Interviewer: The target is a PadR family transcriptional regulator from a Candidatus Bathyarchaeota archaeon: MAGRKSCAVRLSVFKGKEAKRNRMVFQVLAEKSPQTAWKMFKELKKQKGLTKLDYGVLIDRINDLYESDYLMKVGETKTMPGTETGLYQLTPRAELAVILDKTDLDKFVKTADYHRIFMALEAFQNPKQ

The starting minibinder is: SFVAALVKRMAELGLTRQQQMKYVLAVILGMKLEYRRRREYGEDSEEEFAEQIEEFIDEYLAELEAAEQ

Predicted structure:
């Protein structure tokens, strides 16, 4: 019965052909931020299954994620001729996406102590906690 | 509403981004609990729930941006 009908909620960024690449980009930035695209590429190529990753493919992924508000440019590239390389990090949108992707909401709800969830929300209402 | 009040309260408490994400996740878990109840009555699909989560995230981020101004 495990996993047959209790799929985690899949946000749009984790659906389709690019879901795996999007996860890999988010993971590398969650571990070390901010990073240039080149440093991200070098880190990703160290991972099993990504040694053949094409840099142009990664750049396309980064640009799409940046334009979809999952990445932001922080810190500036030098104004040096020929290099306008941004430092990237996760936006709050991507941070939420990563957390939700790692959380099996169906499993958690089935096994969670509902009172603990309520207690966490009540603690939020009490600023002294 | 509710989302605006949530963001305002987080700002008043000076929560770190990590702390904010914990409370946002708690809200989403509450939505999952309500969705689970509605599924028992045959009312919602997984796609509709995913859309509700995306809409909540969009509203939260919009309120967060507004509060930063």
């Amino acid at each position: 019965m495990a996993g047959r009908k209790s799929c985690a909620v899949r946000l749009s960024v984790f659906k389709g052909k690019e879901a795996k690449r999007n996860r890999m980009v988010f993971q590398v930035l969650a571990e070390k931020s901010p990073q240039t695209a080149w440093k991200m590429f070098k880190e990703l190529k160290k991972q099993k299954g990504l040694t053949k990753l094409d840099y142009g493919v990664l750049i396309d992924r980064i640009n799409d994620l940046y334009e979809s508000d999952y990445l932001m440019k922080v810190g500036e590239t030098k104004t040096m001729p020929g290099t306008e390389t941004g430092l990237y990090q996760l936006t709050p949108r991507a941070e939420l996406a990563v957390i939700l992707d790692k959380t099996d909401l169906d499993k958690f709800v089935k096994t969670a102590d509902y009172h603990r969830i309520f207690m966490a929300l009540e603690a939020f209402q009490n600023p002294k906690q | 509403s509710f989302v605006a009040a949530l963001v305002k309260r987080m700002a008043e408490l000076g929560l770190t981004r990590q702390q904010q994400m914990k409370y946002v996740l708690a809200v989403i878990l509450g939505m999952k609990l309500e969705y689970r109840r509605r599924r028992e009555y045959g009312e919602d699909s997984e796609e509709e729930f995913a859309e509700q989560i995306e809409e909540f995230i969009d509203e939260y981020l919009a309120e967060l941006e507004a509060a930063e101004q």

Designer: All structures and binding effects here are computed, and none is measured.

Interviewer: How does the binder fare with p.Val24Ala + p.Asp58Tyr?

Designer: It is predicted to bind far worse, so the starting design remains the template. Val24 in helix 2 rested against target Leu96, and Asp58 in helix 3 formed a salt bridge with target Arg93. The candidate cannot be placed reliably, and either the smaller side chain or the lost charge could be responsible.

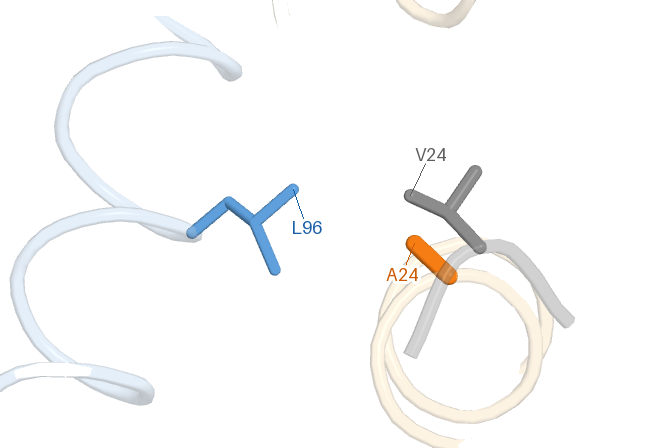
The p.Val24Ala change near target Leu96, with the old side chain gray, the new one orange and target residues blue. Dashes in these pictures mark polar contacts in a single prediction; the discussion ignores those that don't recur across predictions.

Interviewer: What about p.Ala5Asn + p.Arg17Phe?

Designer: This candidate outperforms in silico and becomes the template. In helix 2, Arg17 only grazed target Pro92 and Glu95, whereas the phenylalanine ring settles against both. Position 5 in helix 1 has no lasting contact either way. Added packing is a plausible explanation, though the changes are not separated.

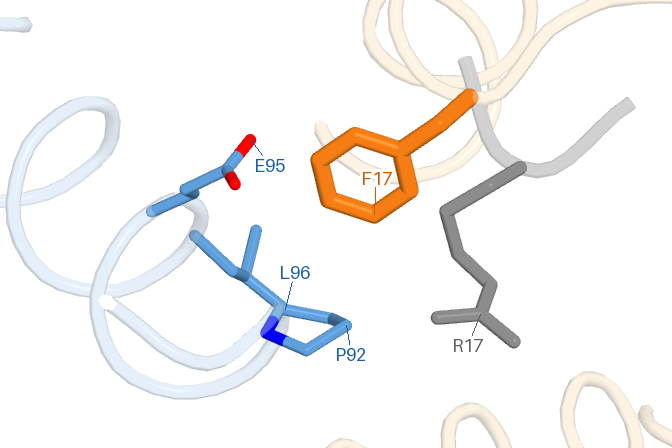
The p.Arg17Phe change beside target Pro92, Glu95 and Leu96.

Interviewer: And p.Leu61Lys?

Designer: The predicted effect is strongly negative, and the template stays. Leu61 in helix 3 lay against target Pro92 and Arg93, and with lysine no dependable binding arrangement emerges. Replacing hydrophobic packing with a positive charge beside an arginine is probably costly.

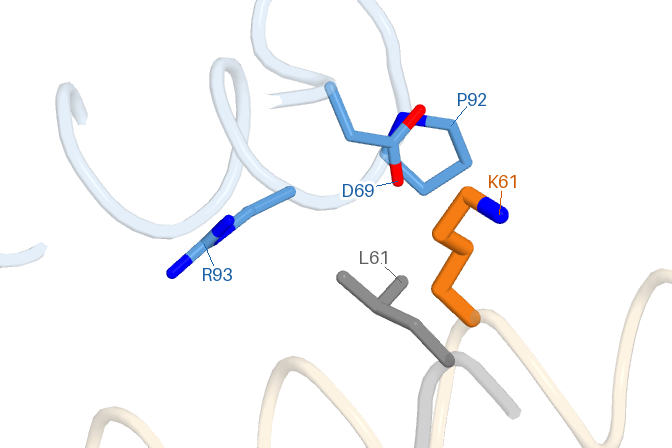
The p.Leu61Lys change near target Asp69, Pro92 and Arg93.

Interviewer: What does p.Met10Asp + p.Leu33Asn do?

Designer: It is expected to reduce affinity sharply and is dropped. Met10 in helix 1 leaned on target Phe124, while Leu33 in helix 2 has no persistent contact in this template. The candidate's position is uncertain. Aspartate suits an aromatic surface poorly, but either polar replacement might also unsettle the binder's fold.

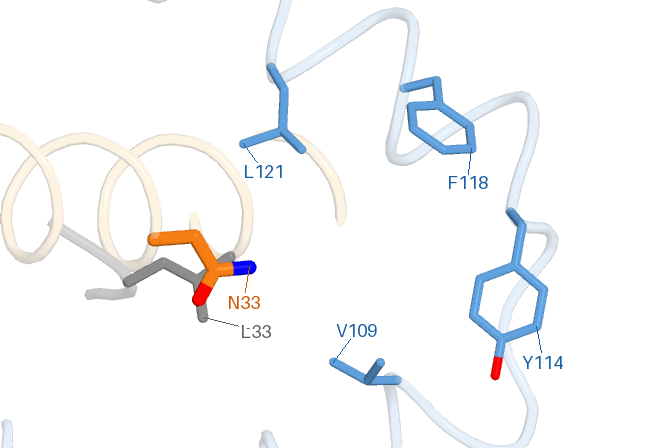
The p.Leu33Asn change near target Val109, Tyr114, Phe118 and Leu121.

Interviewer: How about p.Arg9Ile?

Designer: That underperforms in silico, so arginine stays. Arg9 in helix 1 lay against target Phe124, which the shorter isoleucine only brushes. Binder Arg36 also loses its salt bridge to target Asp106. Either loss could contribute.

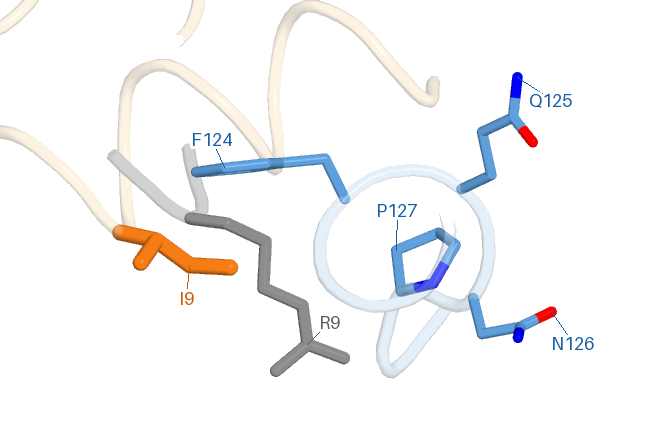
The p.Arg9Ile change near target Phe124, Gln125 and Pro127.

Interviewer: What happens with p.Leu13Ile + p.Met21Asp?

Designer: The pair is predicted to be highly deleterious and is discarded. Leu13 in helix 1 touched target Phe124, and Met21 in helix 2 covered target Leu96 and Ile99. No trustworthy complex emerges. Burying a charge against those hydrophobic residues seems the likelier problem, although isoleucine may contribute.

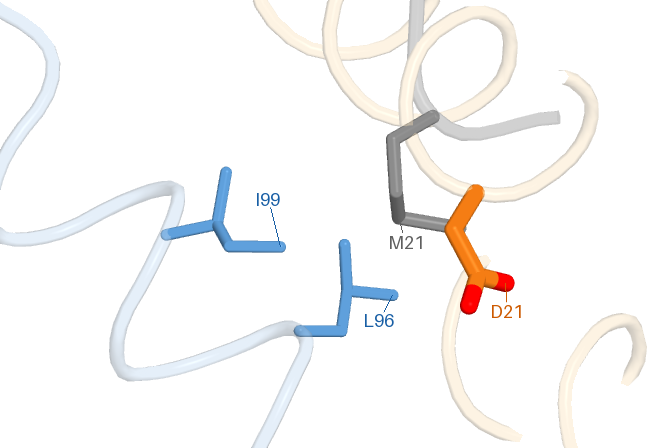
The p.Met21Asp change near target Leu96 and Ile99, with the candidate overlaid on the earlier design's pose.

Interviewer: And p.Lys32Tyr?

Designer: Tyrosine is expected to enhance affinity, giving a new template. Lys32 in helix 2 contacted only target Leu105. Tyr32 lies against target Leu105, Asp106 and Val109 and hydrogen-bonds to Asp106. A ring with a polar tip appears well matched to this mixed surface.

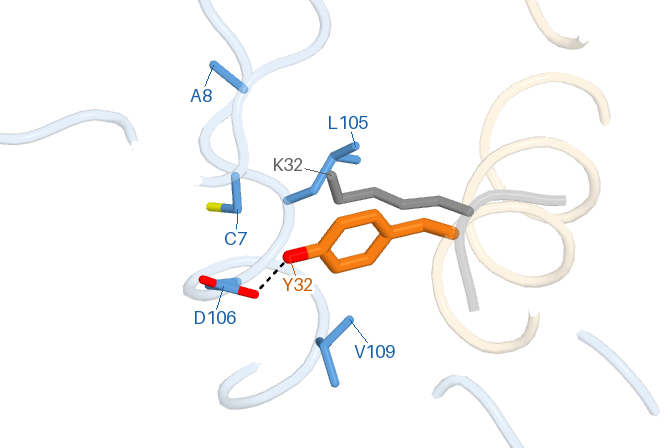
The p.Lys32Tyr change among target Cys7, Leu105, Asp106 and Val109.

Interviewer: What comes of p.Tyr23Phe + p.Asp58Glu?

Designer: It is predicted to bind much worse, and neither change is kept. Tyr23 in helix 2 had no stable contact, while Phe23 meets target Phe124. Glu58 preserves the salt bridge that Asp58 made with target Arg93. These contacts do not explain the decline.

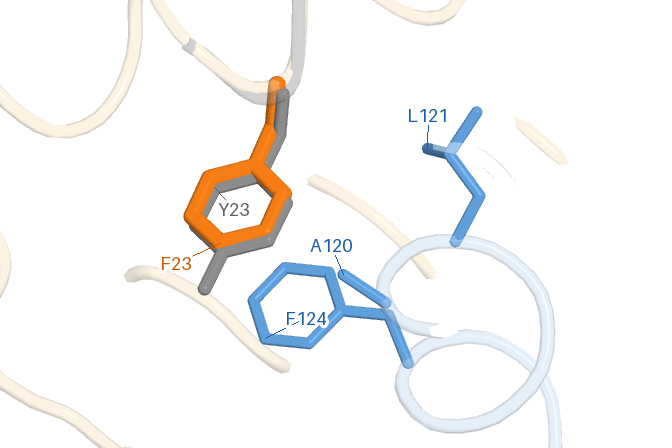
The p.Tyr23Phe change near target Ala120, Leu121 and Phe124.

Interviewer: How does p.Glu47Asp compare?

Designer: It is predicted to be neutral, leaving the template as it is. Glu47 in helix 3 scarcely reached target Lys15, whereas Asp47 forms a salt bridge with it. Contacts also appear elsewhere without a net benefit. Water may compete for this charge pair.

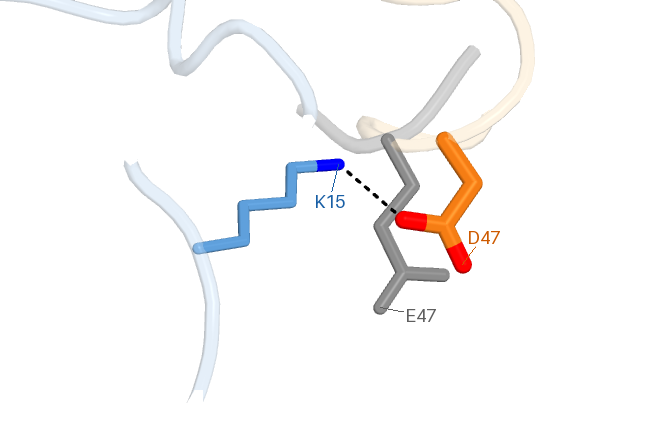
The p.Glu47Asp change beside target Lys15.

Interviewer: What about p.Arg9Met + p.Phe17Leu?

Designer: The predicted effect is negative, so both are set aside. Met9 still touches target Phe124 but lacks arginine's hydrogen bond to that residue's backbone and its contact with target Pro127. Leu17 keeps target Pro92 but lets go of Glu95. Both sites lose coverage, so neither can be singled out.

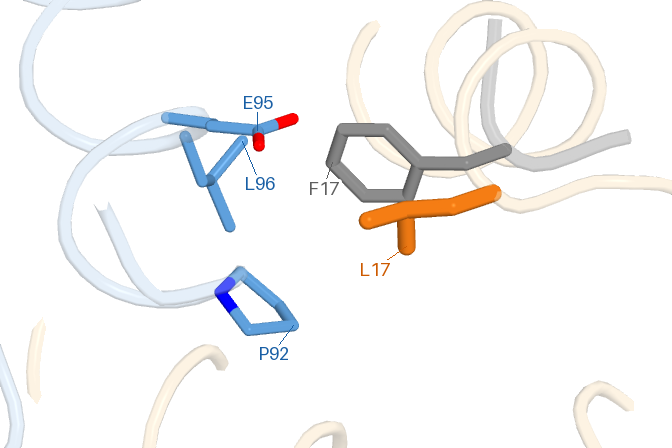
The p.Phe17Leu change beside target Pro92, Glu95 and Leu96.

Interviewer: And p.Phe17Tyr + p.Tyr32Leu?

Designer: This candidate underperforms badly in silico, and the template holds. Tyr17 retains the ring's packing and adds a hydrogen bond to target Glu95. Leu32 touches target Val9 and Leu105 but gives up Val109 and Asp106, hydrogen bond included. Given tyrosine's earlier predicted benefit at 32, its removal is the likelier cause.

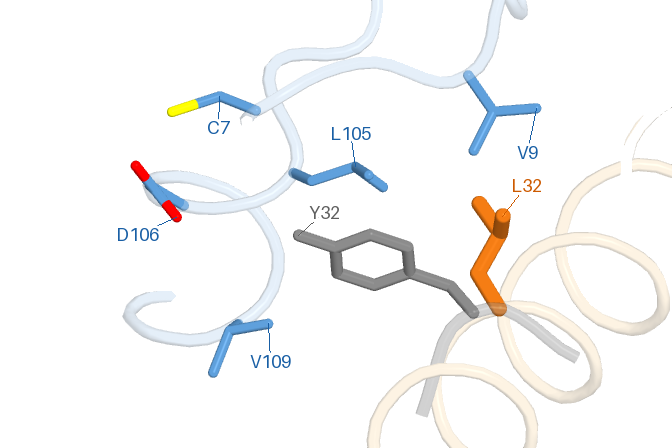
The p.Tyr32Leu change among target Val9, Leu105, Asp106 and Val109.

Interviewer: What is the result for p.Leu13Gly + p.Phe17Arg?

Designer: It is expected to reduce affinity and is not carried forward. Gly13 loses leucine's contact with target Phe124, and glycine can destabilize a helix. Arg17 trades the ring's packing for a salt bridge with target Glu95, which apparently cannot offset the combined losses.

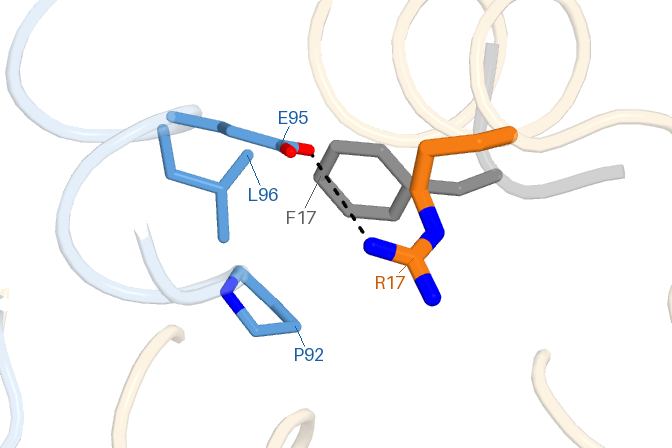
The p.Phe17Arg change beside target Pro92, Glu95 and Leu96.

Interviewer: How about p.Ile28Val + p.Glu47Asp?

Designer: Together they are predicted to be beneficial, and both enter the template. Val28 in helix 2 keeps isoleucine's contact with target Leu100, while Asp47, like the glutamate, only skims target Lys15. Binder Ile57 now reaches target Leu96 and Leu100. Since p.Glu47Asp alone was computed as neutral, the smaller valine may allow a closer fit, by itself or with the aspartate.

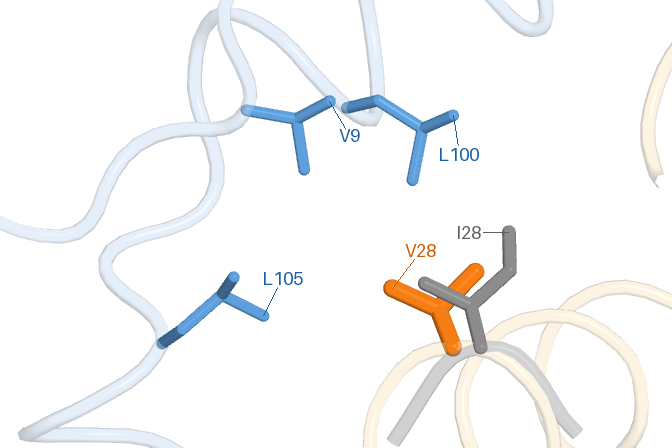
The p.Ile28Val change near target Val9, Leu100 and Leu105.

Interviewer: What does p.Leu6Met + p.Leu29Gly do?

Designer: It is predicted to bind better and becomes the template. In helix 1, position 6 shifts from target Phe124 to Leu121. In helix 2, Leu29 pressed against target Phe108 and Val109, whereas Gly29 only grazes Val109 and Tyr114. Binder Lys22 and Tyr23 gain contact with target Ile117, and binder Asn5 hydrogen-bonds to target Gln125. Less bulk may let the helices reseat, but neither change is isolated.

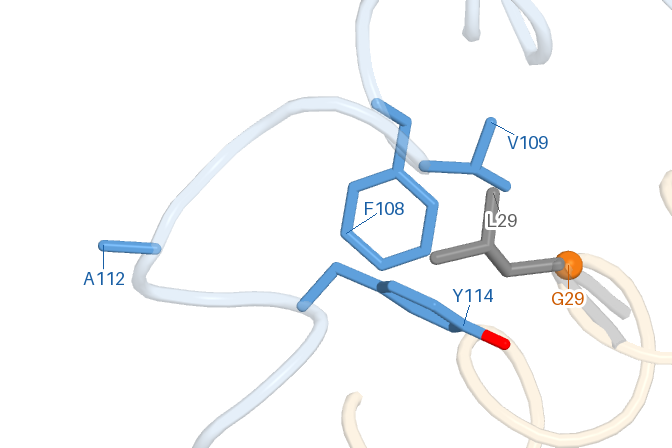
The p.Leu29Gly change near target Phe108, Val109 and Tyr114.

Interviewer: And p.Leu13His?

Designer: The predicted effect is negligible, so leucine stays. Histidine rests against target Phe124 as leucine did, and binder Leu15 joins that contact. This site seems to accept a polar ring as well.

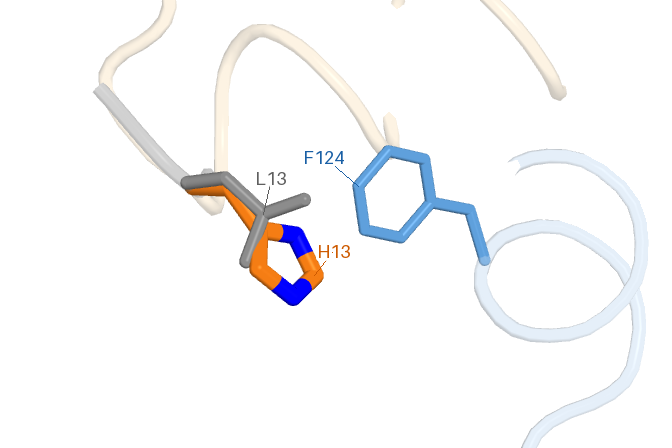
The p.Leu13His change beside target Phe124.

Interviewer: What about p.Arg9Val?

Designer: It performs about equally in silico, and the template is unchanged. Valine keeps the contact with target Phe124 but loses the backbone hydrogen bond and target Pro127. Those interactions look dispensable here. Isoleucine's predicted penalty arose in an earlier template, so context may matter.

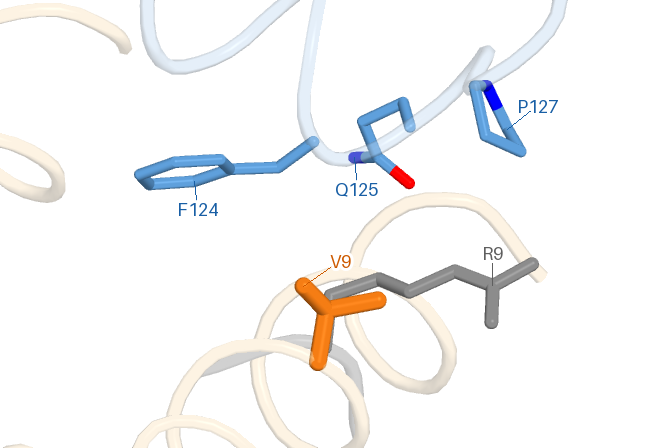
The p.Arg9Val change near target Phe124, Gln125 and Pro127.

Interviewer: How does p.Phe2Trp + p.Glu54Arg fare?

Designer: The pair is predicted to be deleterious and is rejected. In helix 1, Trp2 keeps the backbone hydrogen bond to target Gln125 but loses phenylalanine's packing there. Glu54 in helix 3 lay against target Leu11 and hydrogen-bonded to the side chain and backbone of target Ser12, while Arg54 makes no lasting contact. Arginine cannot replace a carboxylate as an acceptor, which may explain part of the loss.

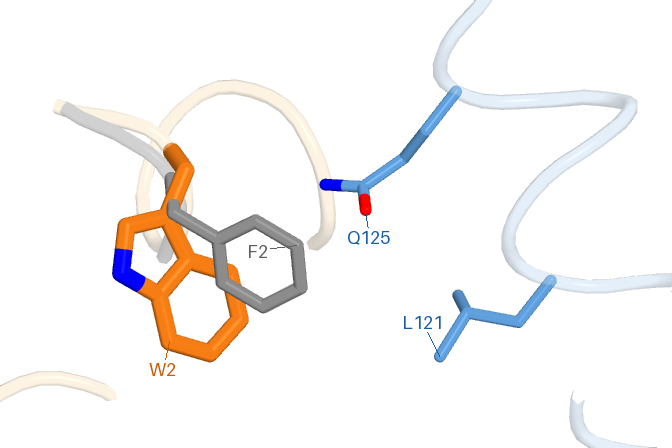
The p.Phe2Trp change near target Leu121 and Gln125.

Interviewer: Which design is best overall?

Designer: The template carrying p.Ala5Asn + p.Leu6Met + p.Arg17Phe + p.Ile28Val + p.Leu29Gly + p.Lys32Tyr + p.Glu47Asp. It is predicted to bind far better than the start, with a confidently modelled interface.

Its sequence is: SFVANMVKRMAELGLTFQQQMKYVLAVVGGMYLEYRRRREYGEDSEDEFAEQIEEFIDEYLAELEAAEQ

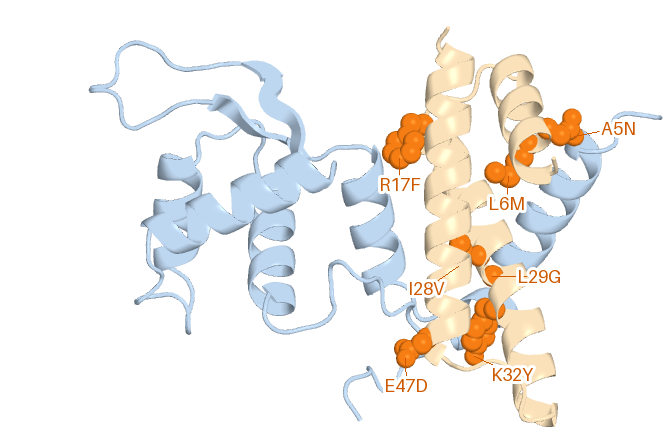
The final complex, with the target pale blue, the binder pale orange and side chains that differ from the start as orange spheres.

Interviewer: What does this target want from a binder?

Designer: The predictions favor hydrophobic coverage of its helices. Binder Phe17, Met21, Val24 and Leu61 cover the stretch from target Pro92 to Ile99, while Met6, Met10 and Leu13 meet target Leu121 or Phe124. At binder position 32, they favor tyrosine, which both packs and hydrogen-bonds to target Asp106. Smaller residues at 28 and 29 appear helpful, though each came with another change.

Among polar contacts, the predictions favor keeping binder Glu54 at target Ser12 and Asp58 at target Arg93, again on evidence from paired changes. Binder positions 9, 13 and 47 allow some variation. They disfavor lysine at 61 and, less certainly, aspartate at 10 or 21, and an added salt bridge or hydrogen bond does not by itself ensure better predicted binding.